# Substitutions in a minibinder against a Lolium exonuclease domain

A phenylalanine near the start of the target chain sits where a loop and a helix of the binder meet, offering its backbone for hydrogen bonding and its ring for packing. The target is a 3'-5' exonuclease domain-containing protein from Lolium, possibly a single domain of it.

Target sequence: MHFKTTVTLRASRVERWIRVVKRDFLDRAPIKCMSLDCEFTDPRKGRDNQCAAVLQLSVATENLVFQICSTDEVPQLLKNFLQHKAIRFCCAAVHNDMKMLRSYGIIITSAFDLQKIIPNPTKKHSEYL

The binder has 63 residues, with a short strand and loops between two helices.

Starting design: MTIKEIAAELLKALIEFNKAVKEPIRKSGIDDDGEITSPESIGEKQRRVNKYQNLFVKALLEE

Computed backbone of the complex, before any changes:
């Protein structure tokens, strides 16, 4: 089994990665689930310019590391992909990740905060969506 | 395993995977436009993420 990491700052490479993972892993899946993580800019460099430096997306054997702060553009296909209500993005810290992605015009529609699921056993399904 | 236990293992796997992936990128300093076959050490962590993500999906299907 070959696990692959794609590292890029180019919008065109991100678009190609999305098309491949949709085709190979998501389109036929009864539940579409991925993992998402961010790394942020160093706040010591600026006053209020903290934002996502790296966006990481993972599914199956594929991992994308998009150096979003250095990109030529944030592709609309990526924005549409993250807004897709049928794709669940498992995150360690949903609120913080969404905050830091906002400056790029990115909204994640179906984010699952894995930490919130663990500490709240009596909460029902609707609070996780 | 319950969905909560699966989520806990998935979270642990993701934290370790994300840490391991980002260290080589910091060292390179190059914004490379390439595909990298994951080294065996990162591949093991990615395999654990994939395992628990598949279990998470299976648990969601039972809802």
């Amino acid at each position: 089994m070959h696990f692959k990491t794609t590292v890029t700052l180019r919008a065109s490479r991100v678009e190609r990665w999305i098309r491949v993972v949709k085709r190979d892993f998501l389109d036929r899946a009864p539940i579409k689930c991925m993992s998402l993580d961010c790394e942020f800019t160093d706040p010591r460099k600026g006053r209020d310019n903290q934002c996502a430096a790296v966006l990481q997306l993972s599914v199956a054997t594929e991992n994308l590391v998009f150096q979003i702060c250095s990109t030529d553009e944030v592709p609309q296909l990526l924005k549409n992909f993250l807004q897709h209500k049928a794709i669940r993005f498992c995150c360690a810290a949903v609120h913080n990740d969404m905050k830091m992605l906002r400056s790029y015009g990115i909204i994640i529609t179906s984010a699952f905060d894995l930490q919130k699921i663990i500490p709240n056993p009596t909460k029902k399904h609707s609070e996780y969506l | 395993m319950t969905i909560k236990e699966i989520a806990a293992e998935l979270l642990k796997a993701l934290i370790e995977f994300n840490k391991a992936v980002k260290e080589p990128i910091r060292k390179s300093g190059i914004d490379d436009d390439g595909e990298i076959t994951s080294p065996e050490s990162i591949g093991e962590k990615q395999r654990r993420v994939n395992k628990y993500q598949n279990l998470f999906v299976k648990a969601l299907l039972e809802e």

All structures and binding outcomes here are computed, not measured. Each variant is made from the running best, initially the starting design, and compared with it. Substitutions are always in the binder.

## K4->P and N18->S

In helix 1, binder K4 grazes target I117, while N18 hydrogen-bonds to target D37 and Q56. What do proline and serine do here?

Prediction: Computed binding holds level, and the starting design stays. The proline rests against target I118 and P119, while the shorter serine bonds only to target D37. Gain and loss may cancel.

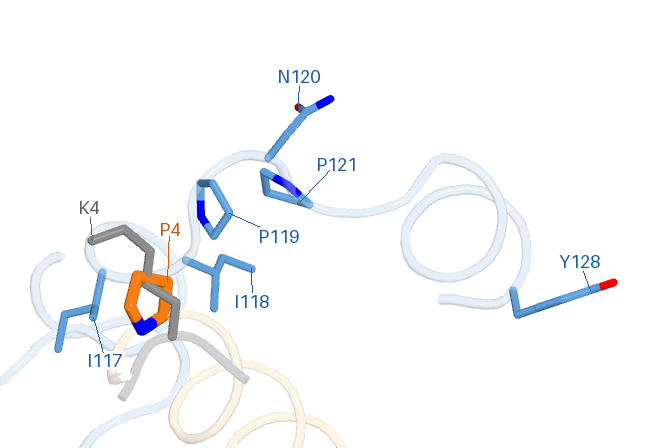
K4->P beside target I117, I118 and P119, with the old side chain gray, the new one orange and target residues blue. Each close-up shows one of several predicted models, with close polar atoms joined by dashes; the discussion ignores those that don't recur across predictions.

## V21->E and I36->Y

V21 in helix 1 touches target Q56, and strand residue I36 pairs its backbone with target T5. How do larger, more polar replacements fare?

Prediction: The modelled interaction is about the same, and neither is kept. Glutamate adds a hydrogen bond to target N63, and tyrosine lies against target T5 and V7. The backbone pairing survives, which may explain the tolerance.

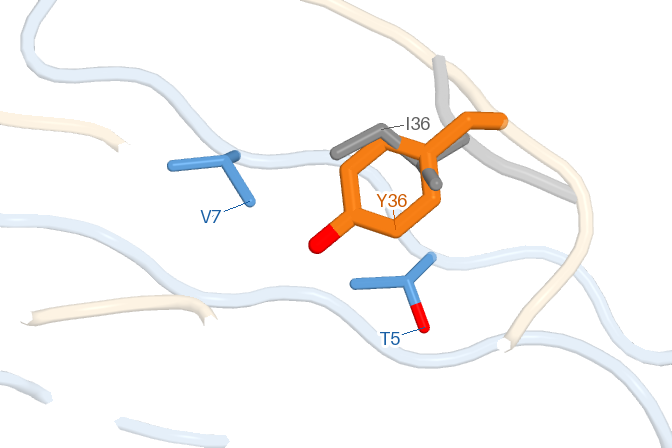
I36->Y with target T5 and V7.

## E35->F

On the binder strand, E35 forms salt bridges with target K4 and R13. What happens when a ring replaces the charge?

Prediction: Computed binding hardly moves, and E35 stays. Phenylalanine leans on target K4, suggesting that the salt bridges add little or that packing can replace them.

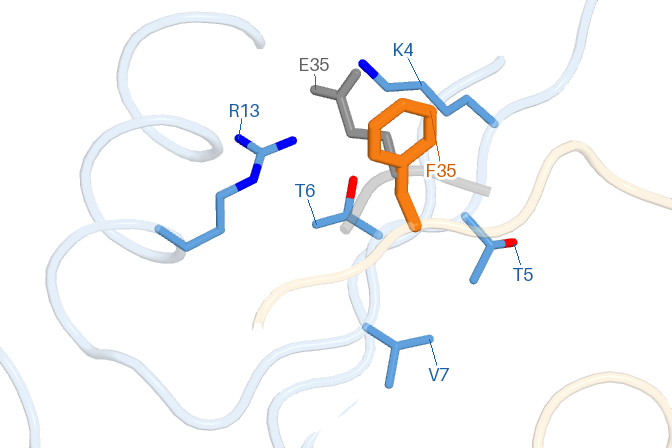
E35->F with target K4, T6 and R13.

## Q53->T

Q53 in helix 2 touches target C33 and M34 and hydrogen-bonds to the latter's backbone. What does a shorter, branched side chain do?

Prediction: The modelled interaction gets much stronger, and this variant becomes the running best. Threonine gives up the hydrogen bond but still meets target C33. Elsewhere, binder L14 reaches target C91 and A92, and binder D32 pairs with target R10. A smaller residue may let the whole binder settle more snugly.

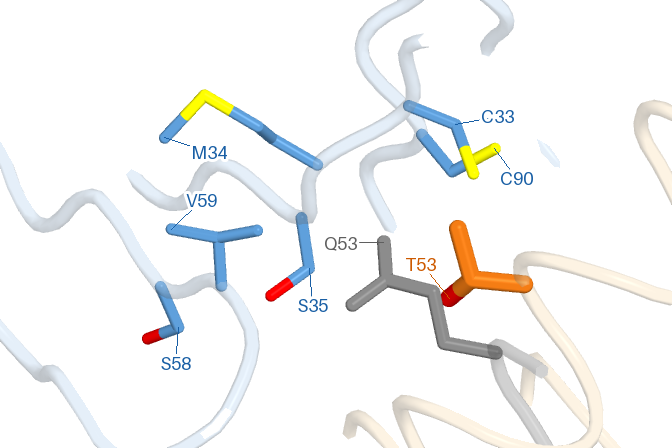
Q53->T with target C33, M34 and C90.

## A7->Y

A7 in helix 1 rests against target I118. How does a much larger tyrosine fare?

Prediction: Computed binding goes down, so alanine stays. The ring touches target I117 and I118, but binder L10 and F56 both lose target C90. The added bulk may disturb neighbouring packing.

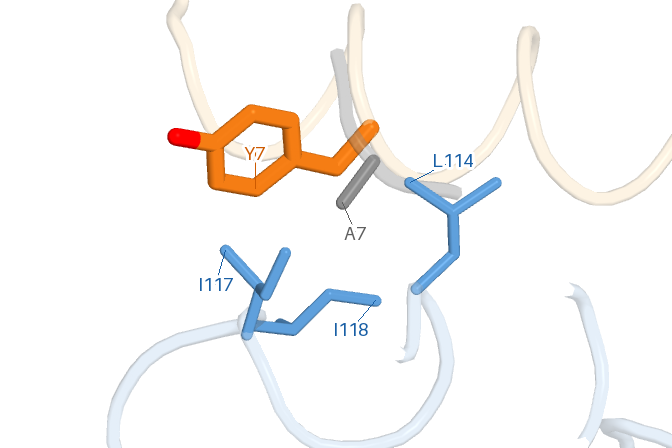
A7->Y with target L114, I117 and I118.

## Q46->T

In the running best, Q46 in helix 2 touches target F3 and hydrogen-bonds to the backbone of target A60 and E62. What does threonine do at this position?

Prediction: The modelled interaction gets much weaker, and Q46 is retained. Threonine keeps contact with target F3 but bonds to target N63 instead. It is probably too short to reach the backbone groups that glutamine's amide engages.

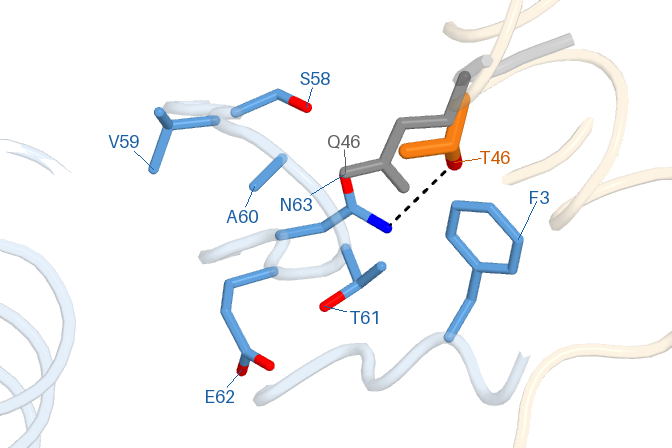
Q46->T with target F3, A60, E62 and N63.

## L10->M

L10 in helix 1 nestles against target C90 and L114. Does exchanging one hydrophobic side chain for another matter?

Prediction: Computed binding goes down, and leucine stays. Methionine touches the same partners, so the local contacts do not explain the drop. Farther away, binder D32 loses its salt bridge to target R10.

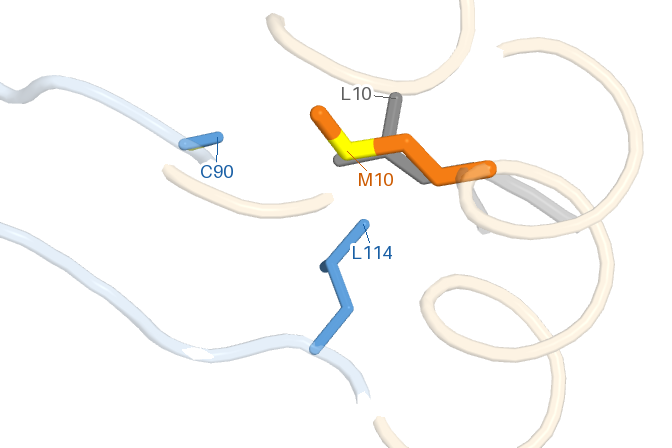
L10->M with target C90 and L114.

## K22->L and E35->D

K22 in helix 1 forms a salt bridge with target D37, as strand residue E35 does with target K4 and R13. What follows from removing one charge and shortening the other side chain?

Prediction: The modelled interaction is essentially unchanged, and neither substitution is carried forward. Leucine lies against target E39 and V65, perhaps offsetting the lost bridge. Aspartate preserves its charge pairing and adds a hydrogen bond to target T6.

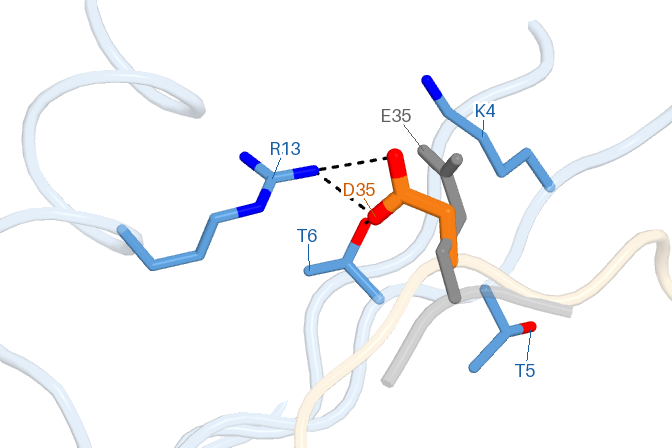
E35->D with target K4, T6 and R13.

## F17->H

F17 in helix 1 sits against target S58 and N63. How does a smaller, polar ring fare among these polar neighbours?

Prediction: The modelled interaction gets weaker, so F17 remains. Histidine only brushes target Q56, S58 and N63. Filling this space seems to matter more than matching its polarity.

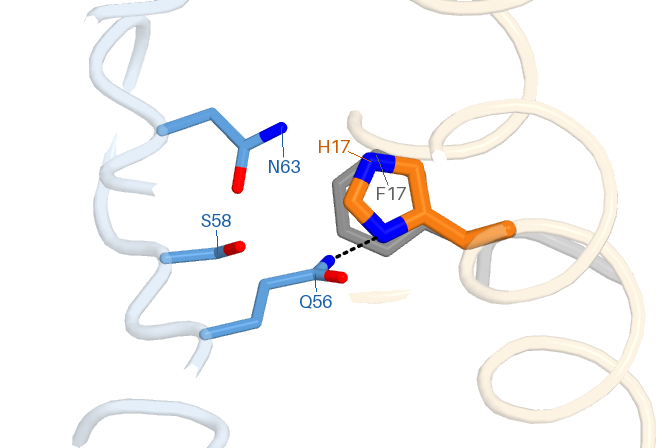
F17->H with target Q56, S58 and N63.

## G43->L and Q46->M

In helix 2, G43 grazes target F3, while Q46 bonds to the backbone of target A60 and E62. What do two hydrophobic replacements do?

Prediction: Computed binding goes down sharply, and both are discarded. The binder shifts, leaving methionine against target T5 and N63 and leucine just reaching target T5. Losing the amide's hydrogen bonds is a plausible cause, though the bulk replacing glycine may contribute.

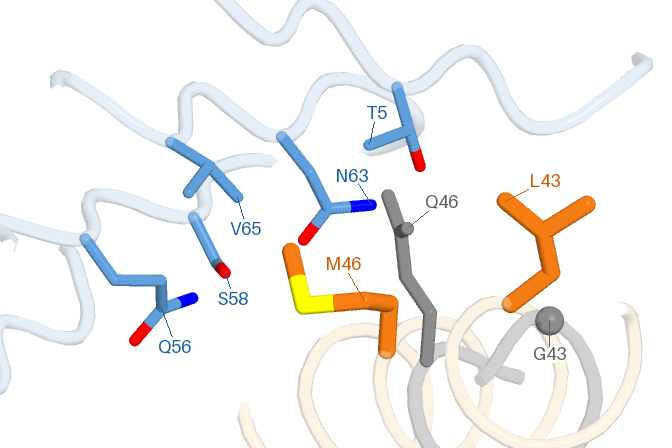
Q46->M and G43->L near target T5 and N63, with the old binder laid onto the new pose.

## E35->N and Q46->W

Strand residue E35 pairs with target K4 and R13, and Q46 in helix 2 contacts target F3, A60 and E62. How do a neutral amide and a large ring fare in their places?

Prediction: The modelled interaction gets far weaker, and the running best stands. The binder cannot be placed reliably, so its new contacts are unknown. Tryptophan is the likelier cause, since position 35 has already tolerated losing its charge.

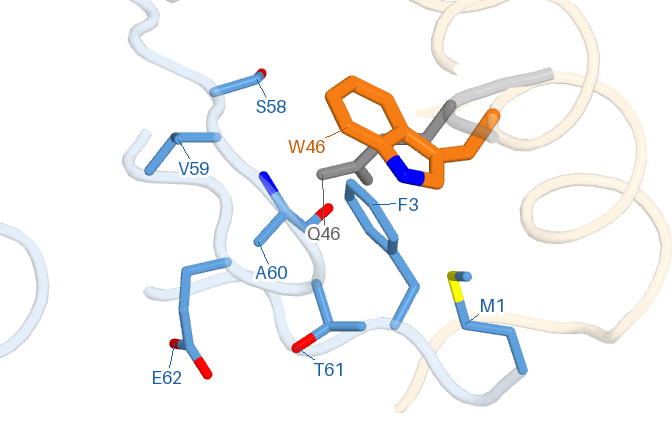
Q46->W with target F3, A60 and E62.

## A8->E and L10->Y

In helix 1, A8 just reaches target I118, and L10 touches target C90 and L114. What happens when both grow?

Prediction: Computed binding stays about level, and neither is adopted. Glutamate rests on target I118. Tyrosine keeps leucine's partners and hydrogen-bonds to target S35 and the backbone of target C90. Binder L11 and L14 lose some packing, which may offset these gains.

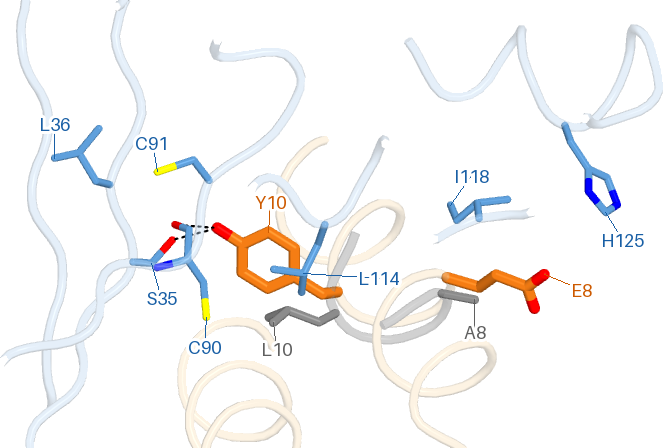
L10->Y and A8->E with target S35, C90, L114 and I118.

## L61->K

Near the end of helix 2, L61 touches target I31. What does a positive charge do here?

Prediction: Computed binding goes down, and leucine is kept. Lysine still meets target I31, but binder K58 no longer does. A charged side chain probably suits this hydrophobic spot less well.

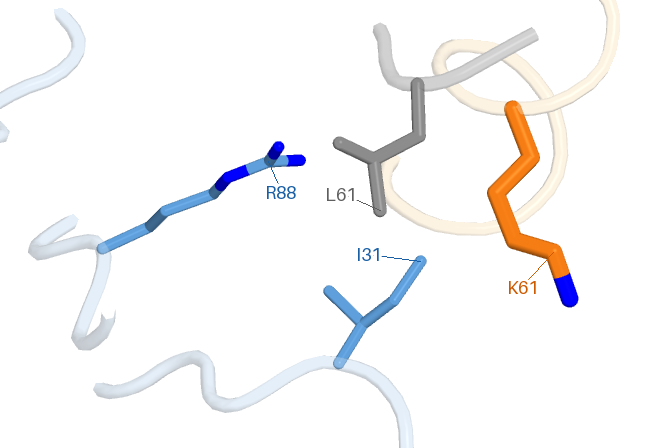
L61->K with target I31 and R88.

## K22->F

K22 in helix 1 pairs with target D37. How does an aromatic ring compare?

Prediction: The modelled interaction holds steady, and lysine stays. Phenylalanine lies against target E39, V54 and Q56. As with leucine here, packing appears able to stand in for the salt bridge.

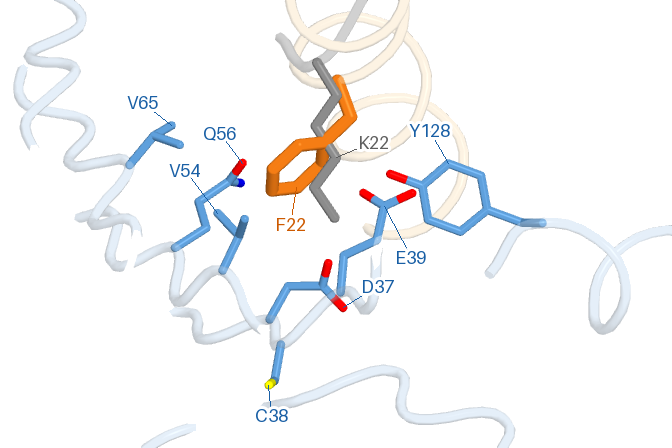
K22->F with target D37, E39, V54 and Q56.

## K58->L

K58 in helix 2 leans on target I31. What happens with leucine beside this hydrophobic partner?

Prediction: The modelled interaction gets weaker, so K58 remains. Leucine finds no consistent contact with the target. Lysine's long, flexible chain may provide reach that the branched leucine lacks.

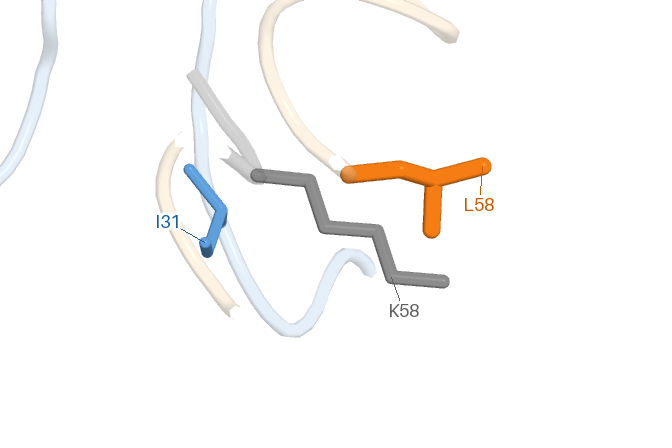
K58->L with target I31.

## D32->V and S38->N

These residues lie in the loops flanking the binder strand. D32 bonds through its backbone to target T8 and L9 and forms a salt bridge with target R10, while S38 hydrogen-bonds to target F3 and T5. What do valine and asparagine do?

Prediction: Computed binding goes up greatly, and both enter the running best alongside T53. Valine keeps the backbone bonds and trades the salt bridge for packing against target L9 and R10. Asparagine retains the backbone pairing with target F3 and a hydrogen bond to target T5. The new nonpolar contact may help, but neither substitution is tested alone.

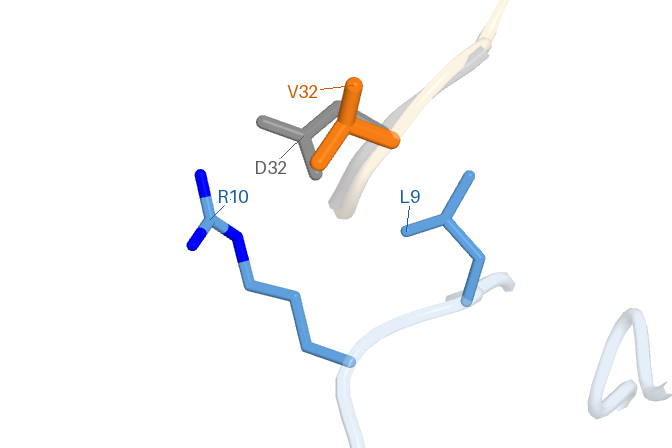
D32->V with target L9 and R10.

## F17->H and I30->V

F17 in helix 1 now touches target N63, and loop residue I30 touches target V7. What happens when both shrink?

Prediction: The modelled interaction gets much weaker, and neither is kept. Histidine again makes only glancing contact, while valine leaves target V7 and merely brushes target Q67. Binder V32 also loses contacts with target T8 and R10. The drop exceeds that for F17->H alone, hinting that I30 matters, although the running best has changed since then.

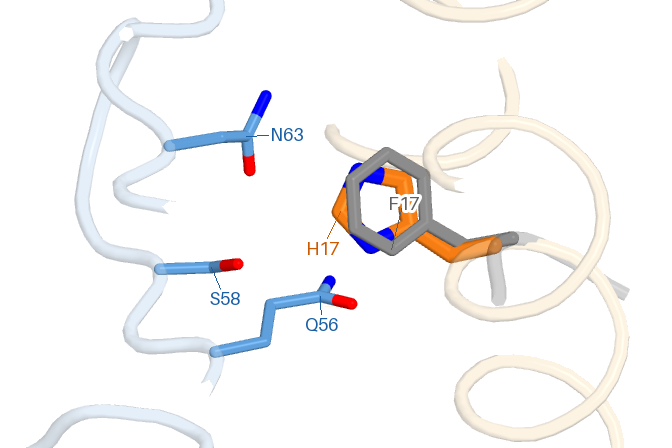
F17->H with target Q56, S58 and N63.

## V32->A and N50->D

Loop residue V32 lies against target L9 and R10, and N50 in helix 2 hydrogen-bonds to the backbone of target A60. What comes of trimming one and charging the other?

Prediction: Computed binding goes down steeply, leaving the running best in place. Alanine keeps target L9 but loses target T8 and R10, while aspartate preserves the contacts with target A60. Reduced packing, the cost of burying a charge, or both could be responsible.

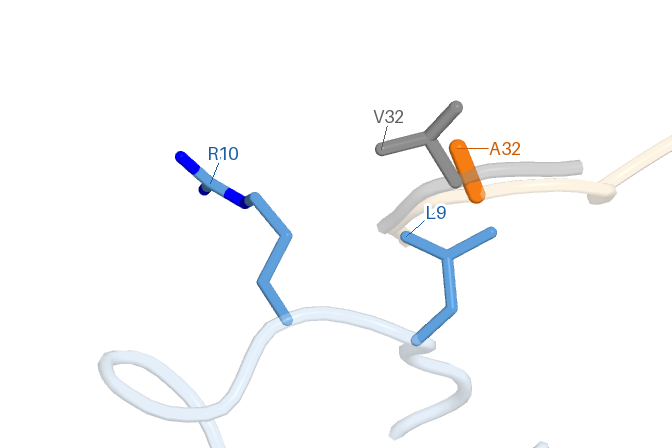
V32->A with target L9 and R10.

## What this target wants from a binder

The overall best design carries Q53->T, D32->V and S38->N. Its modelled interaction is much stronger than the starting design's, and its interface is predicted with confidence.

Final design: MTIKEIAAELLKALIEFNKAVKEPIRKSGIDVDGEITNPESIGEKQRRVNKYTNLFVKALLEE

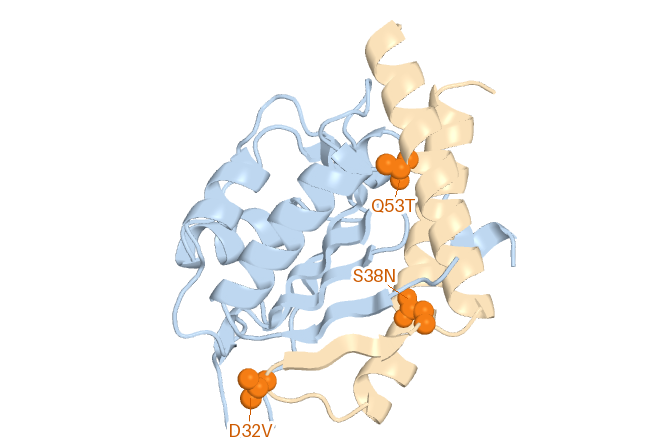
The final complex, with the target pale blue, the binder pale orange and side chains that differ from the start as orange spheres.

The predictions favor a binder whose backbone at positions 32, 34, 36 and 38 pairs with target L9, V7, T5 and F3, respectively. Along this stretch they prefer valine at 32 together with asparagine at 38, and possibly a full-sized isoleucine at 30.

In helix 2, they favor glutamine at 46, whose amide reaches the backbone of target A60 and E62. Every variant replacing it has much lower computed binding. They also favor compact threonine at 53 beside target C33, with lysine at 58 and leucine at 61 against target I31. Neutral asparagine is the safer choice at 50.

In helix 1, the predictions favor a small residue at 7, leucine over methionine at 10, and phenylalanine over histidine at 17. Binder L11 and F56 also cover the hydrophobic patch around target L114, though neither is varied. Positions 22 and 35 accept either charged or hydrophobic side chains.

The changes the predictions disfavor are replacing Q46, adding bulk at 7, putting lysine at 61, and shortening the reach of 17 or 58. Extra hydrogen bonds alone are no assurance of stronger predicted binding.